# A nanobody against the tryptophan face of thioredoxin

An exposed tryptophan lies just ahead of the active-site cysteines of thioredoxin, a small redox protein. The target here is a thioredoxin from Bacillota, and the binder is a nanobody. Every structure and binding outcome below is computed, not measured.

Target sequence: MEQIKTKQEFDQLTNENKNVVIDFYASWCGPCKMLAPIFENVAATTQNVKFVKVNVDEATELASLFGIQSIPTMIYIKEKKLEKRELGFKTKEQILENIERIF

Starting nanobody: QVQLVESGGGSVQAGGSLRLSCAASGSTSRIQYYGWYRQAPGKQRELVAAILSDGSTNYADFVKGRFTISRDNAKNTVYLQMNSLKPEDTAVYYCKAAAPSLYTPNIMDAYWGQGTQVTVSS

Here is the predicted structure of the unmutated complex.
């Protein structure tokens, strides 16, 4: 699973991919650890969507840019526009529903 | 709700030491994470040191054994002992706590102090 840390990496990511989902997490976050395998499974089985992770402790610029104050948080971006912000743990079904509705 | 107040900052010569304190109040029994972060002028805020509820610690690479995070559970206070200070350690130092949300299931909330200035002269 690709991870990004900088605004430059984010800008490149959204230049190269129309549909992006970002998982903001930290290593100390229990609900984030529960979400991780689900996020990776959805990424492996979904076409035409780029999935990336951002560790908020290693990527403070990105966390600040997106106003992340709680984790986990998933950000859905379509054609460089923030379409949805989801707070907290989500099931595979909830993530797939968002993908269908947004992309 | 958790409130954090940092203290212990100040000015020191290179090679000197400072001890920062972060006093936590409010719903402190739920806190699972404390971290010290710093932000120098024109730079992004960065992790310095962290301590988990199980006592395990983590340090940024630039610390190189110079700083020690610790806590006193009886006082709800977290410390950062800073030794062998360098001019590049000059920054505002922030305390962060994280706890499970009271209102939203399966989410961790972060709380920040207002910061304390550390200035290291050469």

Numbering runs sequentially along each chain, not by an antibody scheme. In the starting model, nanobody residues Y33, L52, A98 and M108 surround the target's tryptophan, W28. The nanobody's third binding loop, CDR3, forms backbone hydrogen bonds with target Q69, I71 and F89, while its framework meets target D57, T60 and E61. All replacements are in the nanobody, and each mutant is compared with the parent sequence, the best design so far.

## Y33Q

The predicted binding outlook for Y33Q, in CDR1, is negative. The parent's tyrosine packs against target W28, whereas the glutamine mutant has no reliable pose. Losing the contact between aromatic rings may be the cost.

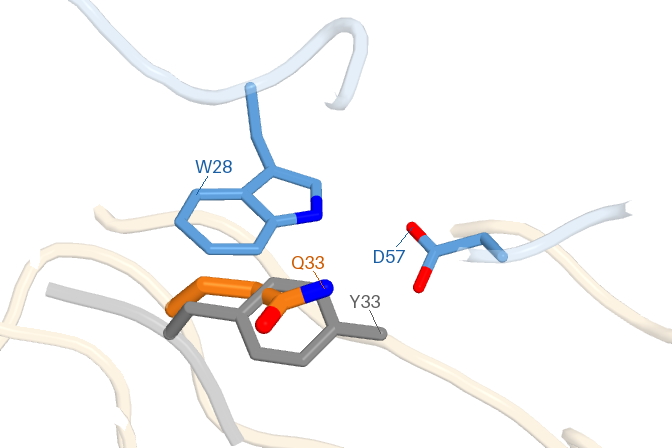
Y33Q beside target W28 and D57, with the old side chain gray, the new one orange and target residues blue. Throughout, dashed lines are the polar contacts of just the one model drawn; the text goes by what most predictions agree on, which may be fewer bonds.

## Y33F

Y33F is predicted to bind about as strongly as the parent sequence, which is retained. Phenylalanine keeps the ring and drops the hydroxyl, suggesting that the hydroxyl matters little. The pose is uncertain, however, so packing on target W28 cannot be confirmed.

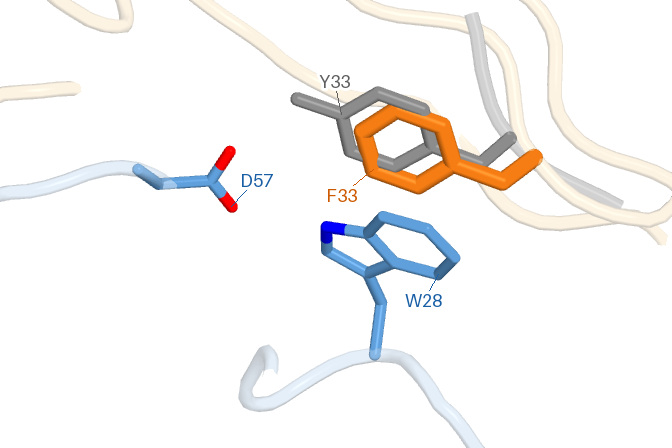
Y33F beside target W28 and D57.

## N106G

With N106G, in CDR3, modelled affinity rises, and this mutant becomes the parent sequence. Glycine keeps the backbone hydrogen bond to target F89 but gives up asparagine's packing on P31 and F89, and nanobody I107 leaves target S70. Lost contacts do not explain a gain, though glycine's flexibility may help the loop settle.

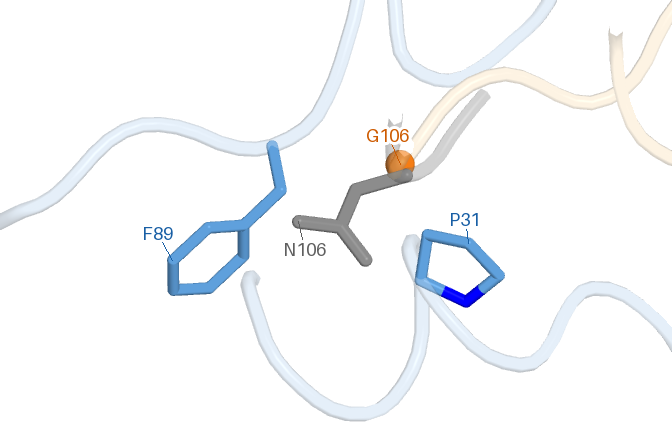
N106G with target P31 and F89.

## Y33Q, A98G and M108I

The affinity predicted for Y33Q with the CDR3 replacements A98G and M108I trails the parent's by a wide margin. All three original residues pack on target W28, and M108 also touches C29 and P31. The mutant has no dependable pose. Disturbing several sides of the tryptophan at once may be too much, but no single replacement can be blamed.

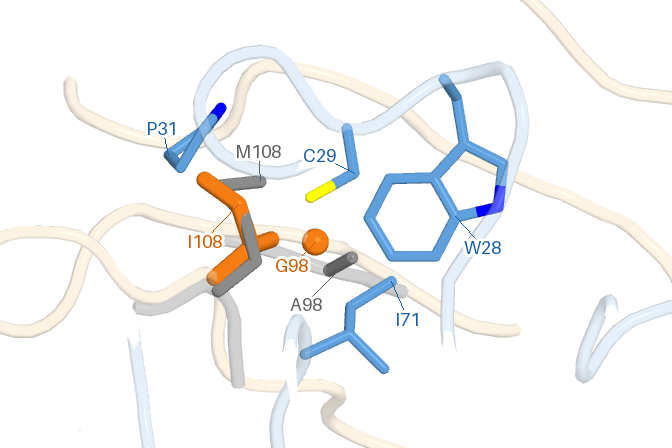
M108I and A98G with target W28, C29, P31 and I71.

## K96H, I107V and D109V

The CDR3 mutant carrying K96H, I107V and D109V is expected to lose much of its affinity. In the parent, K96 forms a salt bridge with target D57, I107 packs on L87 and G88, and D109 hydrogen-bonds to S70. Histidine is mostly uncharged, and valine is shorter than isoleucine and lacks aspartate's polar group. No convincing pose emerges, and the three effects cannot be separated.

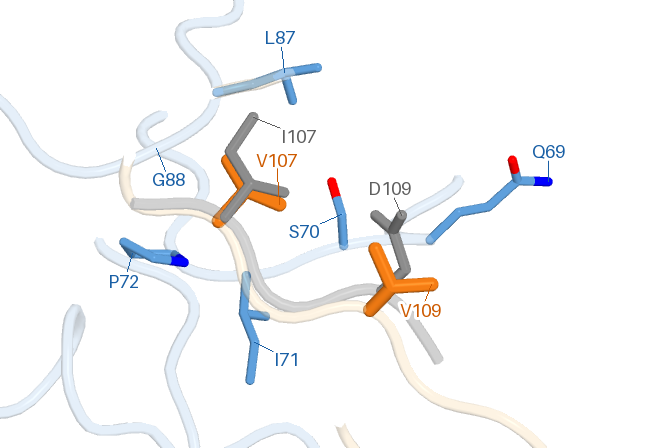
I107V and D109V near target Q69, S70, I71, L87 and G88.

## Y33Q with G106 in place

For Y33Q on the current parent, the computed outlook is strongly negative. The tyrosine that rests on target W28 is removed, and again the complex cannot be modelled reliably. Glycine at nanobody position 106 does not rescue this replacement.

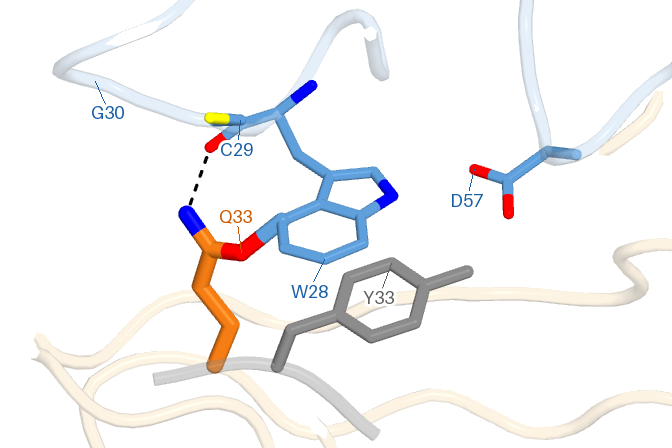
Y33Q near target W28, C29, G30 and D57.

## K96L, A98L and I107F

Together, K96L, A98L and I107F are predicted to bind far less strongly than the parent sequence, and they yield no trustworthy pose. Leucine cannot form lysine's salt bridge with target D57. The other replacements add bulk where alanine meets target W28 and isoleucine meets L87 and G88. Lost charge, crowding or both could be responsible.

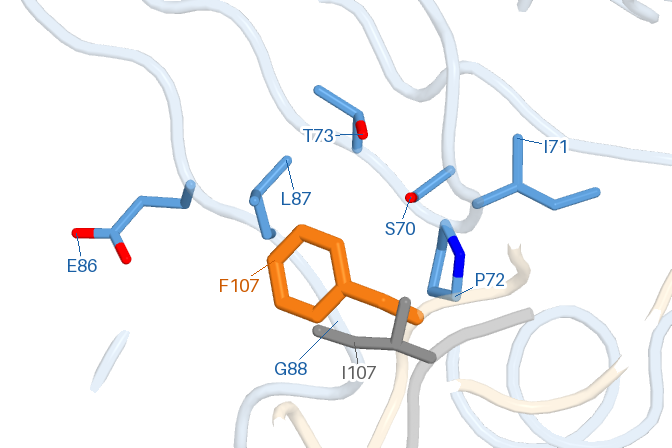
I107F laid onto the earlier design's pose, near target S70, I71, L87 and G88.

## Y33Q, P100I and A110L

When Y33Q joins the CDR3 replacements P100I and A110L, predicted affinity climbs, and all three enter the parent sequence. Q33 packs on target W28, as tyrosine did. Position 100 makes no steady contact before or after. L110 keeps alanine's backbone hydrogen bond to target Q69 and adds packing on Q69 and I71.

That added nonpolar contact is a plausible source of the gain, although no mutant isolates it. The cost of Y33Q evidently depends on the surrounding sequence.

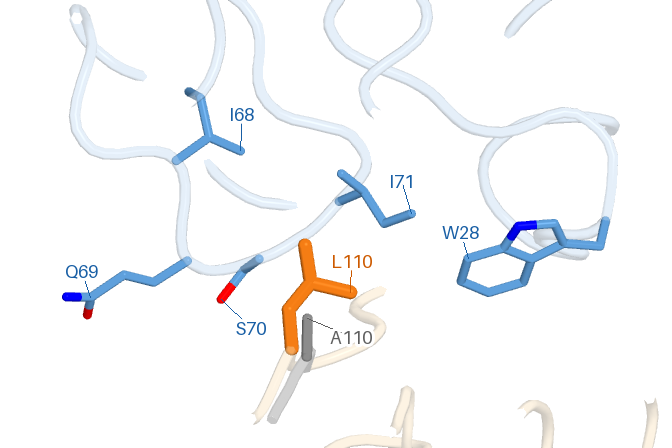
A110L with target W28, I68, Q69, S70 and I71.

## L110P

The modelled affinity of L110P falls far short of the parent's, and its pose is unresolved. Leucine packs on target Q69 and I71 and pairs with the Q69 backbone. Proline lacks an amide hydrogen and constrains the chain, so it probably disrupts the pairing as well as the packing.

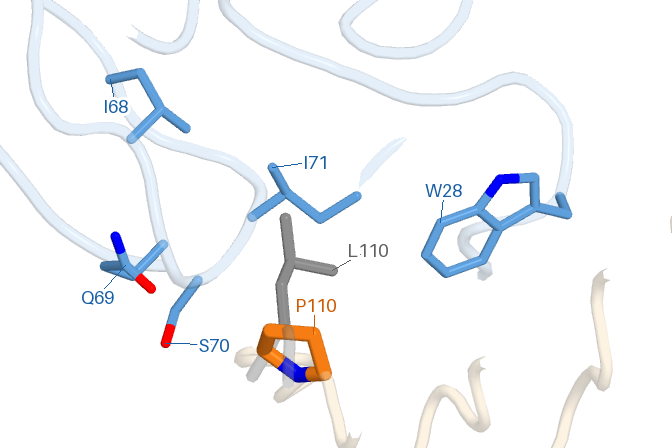
L110P near target I68, Q69, S70 and I71.

## L110R

L110R is expected to lose a great deal of affinity. Arginine keeps the backbone bond and packing with target Q69, reaches V56 and hydrogen-bonds to the I68 backbone, but leucine's contact with I71 disappears. The new contacts apparently cannot pay for placing a charge in a largely nonpolar spot.

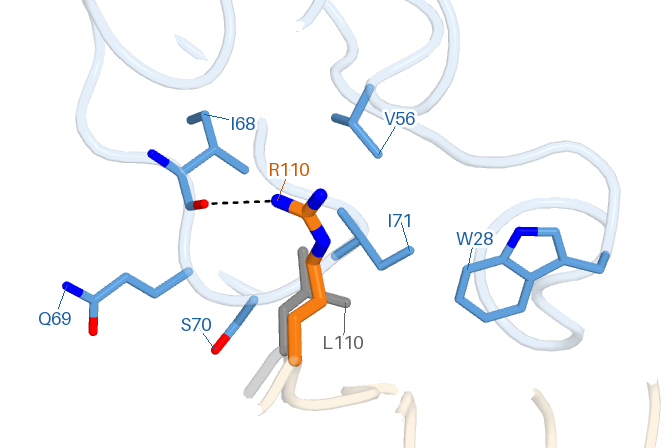
L110R with target V56, I68, Q69 and I71.

## M108I

The predicted outlook for M108I is positive, and the replacement is carried forward. In this parent, methionine packs only on target P31. Isoleucine packs on W28, P31 and I71 while keeping the backbone bond to I71, and nanobody Q33 gains a hydrogen bond to target D57. The compact, branched side chain seems to fill this hollow better. Its earlier appearance, alongside Y33Q and A98G, was a poor guide to its effect alone.

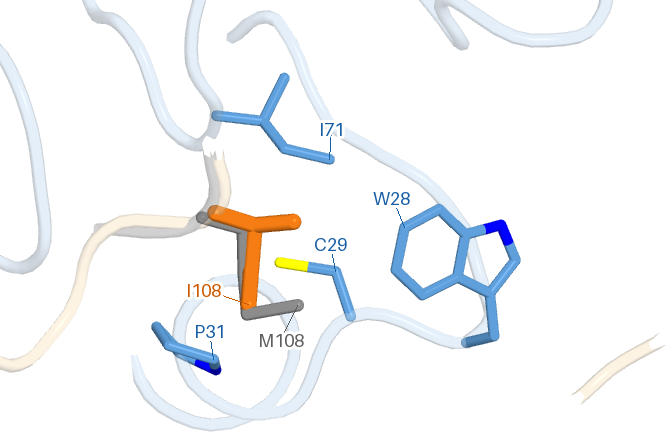
M108I with target W28, C29, P31 and I71.

## L110R with I108 in place

On the new parent, L110R is predicted to bind much less strongly. This time no reliable pose replaces the one in which leucine packs on target Q69 and I71. The result again suggests that this position prefers a nonpolar side chain.

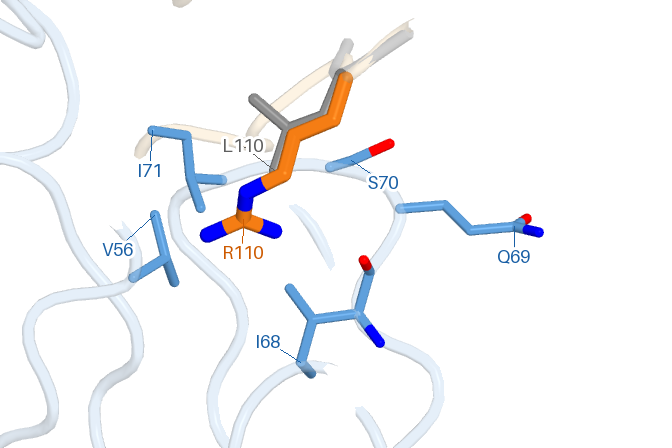
L110R laid onto the earlier design's pose, near target V56, I68, Q69 and I71.

## T104D

With T104D, in CDR3, computed affinity moves above the parent's, and the aspartate is kept. Neither residue touches the target steadily, and elsewhere nanobody Y37 loses its packing on target D57. The contacts do not account for the improvement.

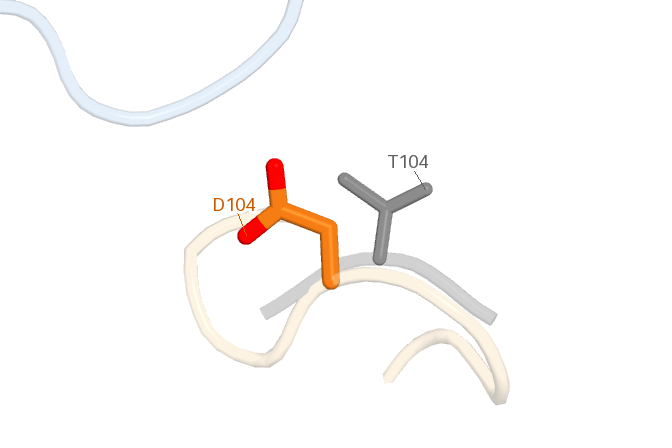
T104D, with no target residue close enough to be drawn.

## L52Y

The affinity predicted for L52Y, in CDR2, trails that of the parent sequence. Tyrosine packs on target W28 as leucine does, but nanobody Q33 loses its hydrogen bond to target D57. The larger ring may disturb the arrangement around the tryptophan.

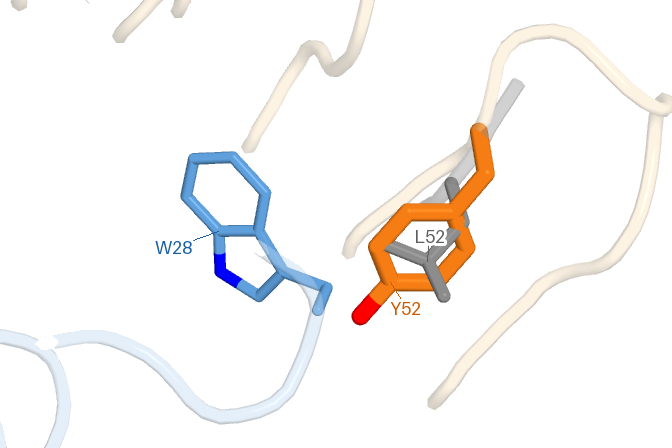
L52Y beside target W28.

## A98P, I107V and D109V

The mutant combining A98P, I107V and D109V is expected to lose affinity. Proline still packs on target W28, but V107 only grazes its neighbors, including target L87 and G88, and V109 brushes Q69 and S70 without aspartate's hydrogen bond. Nanobody Q33, Y37 and L52 also lose contacts with target D57, T60 and W28, respectively. The interface appears to loosen broadly, with no single cause identifiable.

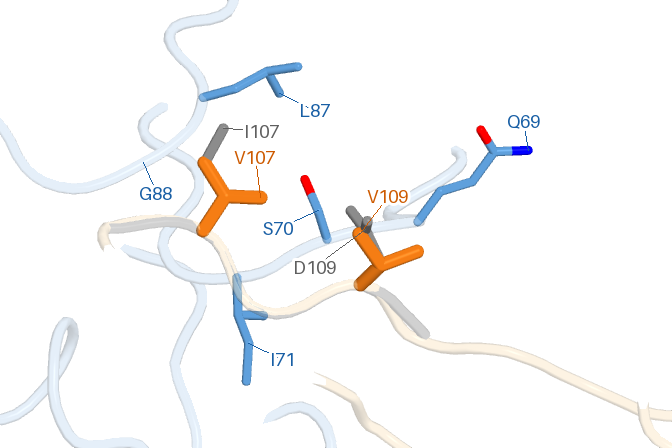
I107V and D109V with target Q69, S70, I71, L87 and G88.

## K96Y

For K96Y, the modelled outlook is sharply negative. The salt bridge to target D57 gives way to a tyrosine that only skims W28 and D57, and nanobody Q33 switches its hydrogen bond from D57 to W28. As a lone replacement, this is the clearest sign that the target's aspartate favors a positive partner.

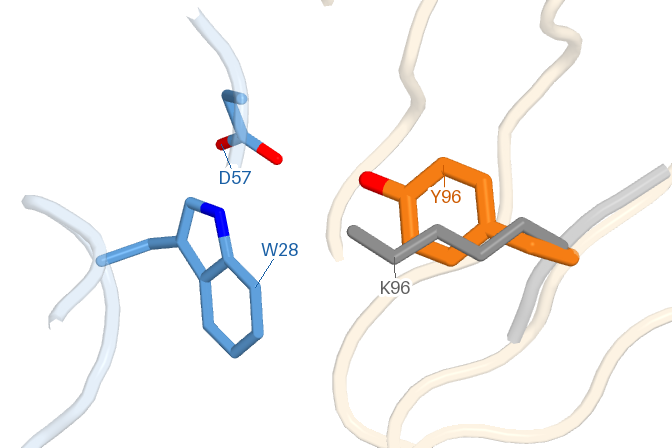
K96Y with target W28 and D57.

## G106N

G106N is predicted to bind about as strongly as the parent sequence, so glycine stays. Asparagine keeps the backbone bond to target F89 and packs against that residue, while nanobody I107 loses contact with target G88. Glycine's earlier advantage thus appears to depend on context.

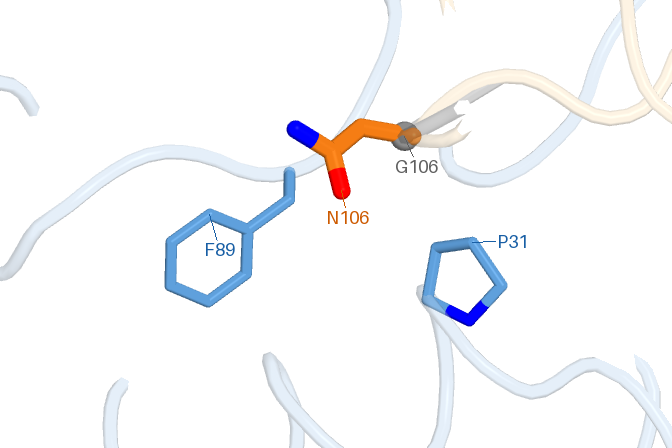
G106N with target P31 and F89.

## I108Q

With I108Q, predicted affinity sinks below the parent's. Glutamine keeps the backbone bond to target I71 and the packing on P31, but no longer packs on W28 or I71. Nanobody Q32 also leaves target W28, and Q33 loses its bond to D57. A polar amide seems poorly suited to this hydrophobic hollow.

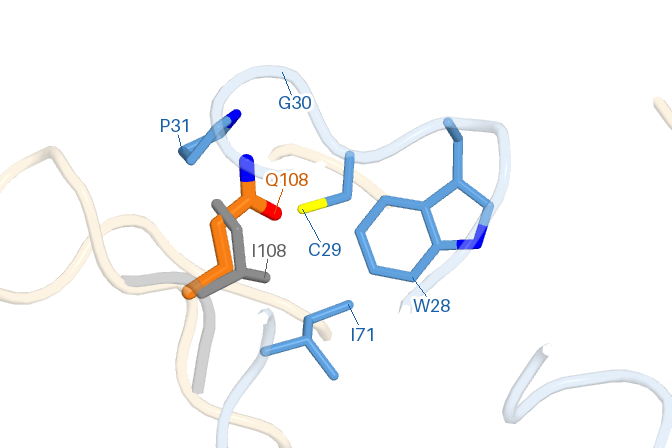
I108Q with target W28, C29, P31 and I71.

## The resulting design and its interface

The best design carries Y33Q, P100I, T104D, N106G, M108I and A110L. It is predicted to bind far more strongly than the starting nanobody, and its interface is modelled with confidence.

Final nanobody: QVQLVESGGGSVQAGGSLRLSCAASGSTSRIQQYGWYRQAPGKQRELVAAILSDGSTNYADFVKGRFTISRDNAKNTVYLQMNSLKPEDTAVYYCKAAAISLYDPGIIDLYWGQGTQVTVSS

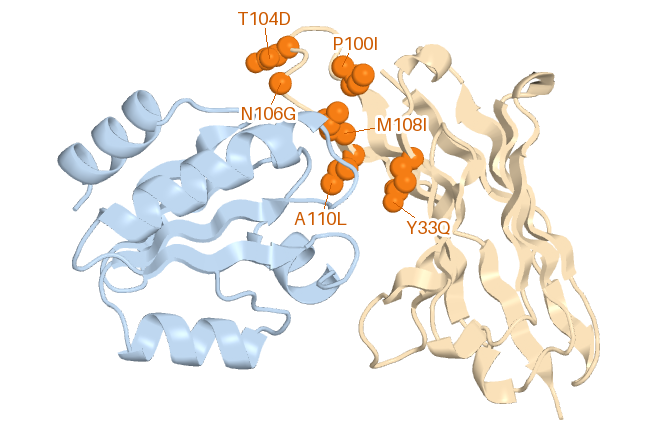
The final complex, with the target pale blue, the nanobody pale orange and side chains that differ from the start as orange spheres.

The predictions favor a CDR3 whose backbone at positions 106, 108 and 110 pairs with target F89, I71 and Q69, respectively. Its side chains do best with isoleucine at 108, against target W28, P31 and I71, and leucine at 110, against Q69 and I71. Position 106 accepts glycine or asparagine. I107 on target L87 and G88 and D109 on S70 are worth keeping, although they are changed only in combinations.

Target D57 favors lysine at nanobody position 96, supported by hydrogen bonds from Q33 and Y37, while framework Q44 and R45 meet target E61 and T60. Nanobody Q32, Q33, L52 and A98 complete the enclosure of target W28, with glutamine at 33 succeeding only alongside P100I and A110L. The predictions argue against proline or arginine at 110, a polar amide at 108, a bulky ring at 52, and giving up the positive charge at 96.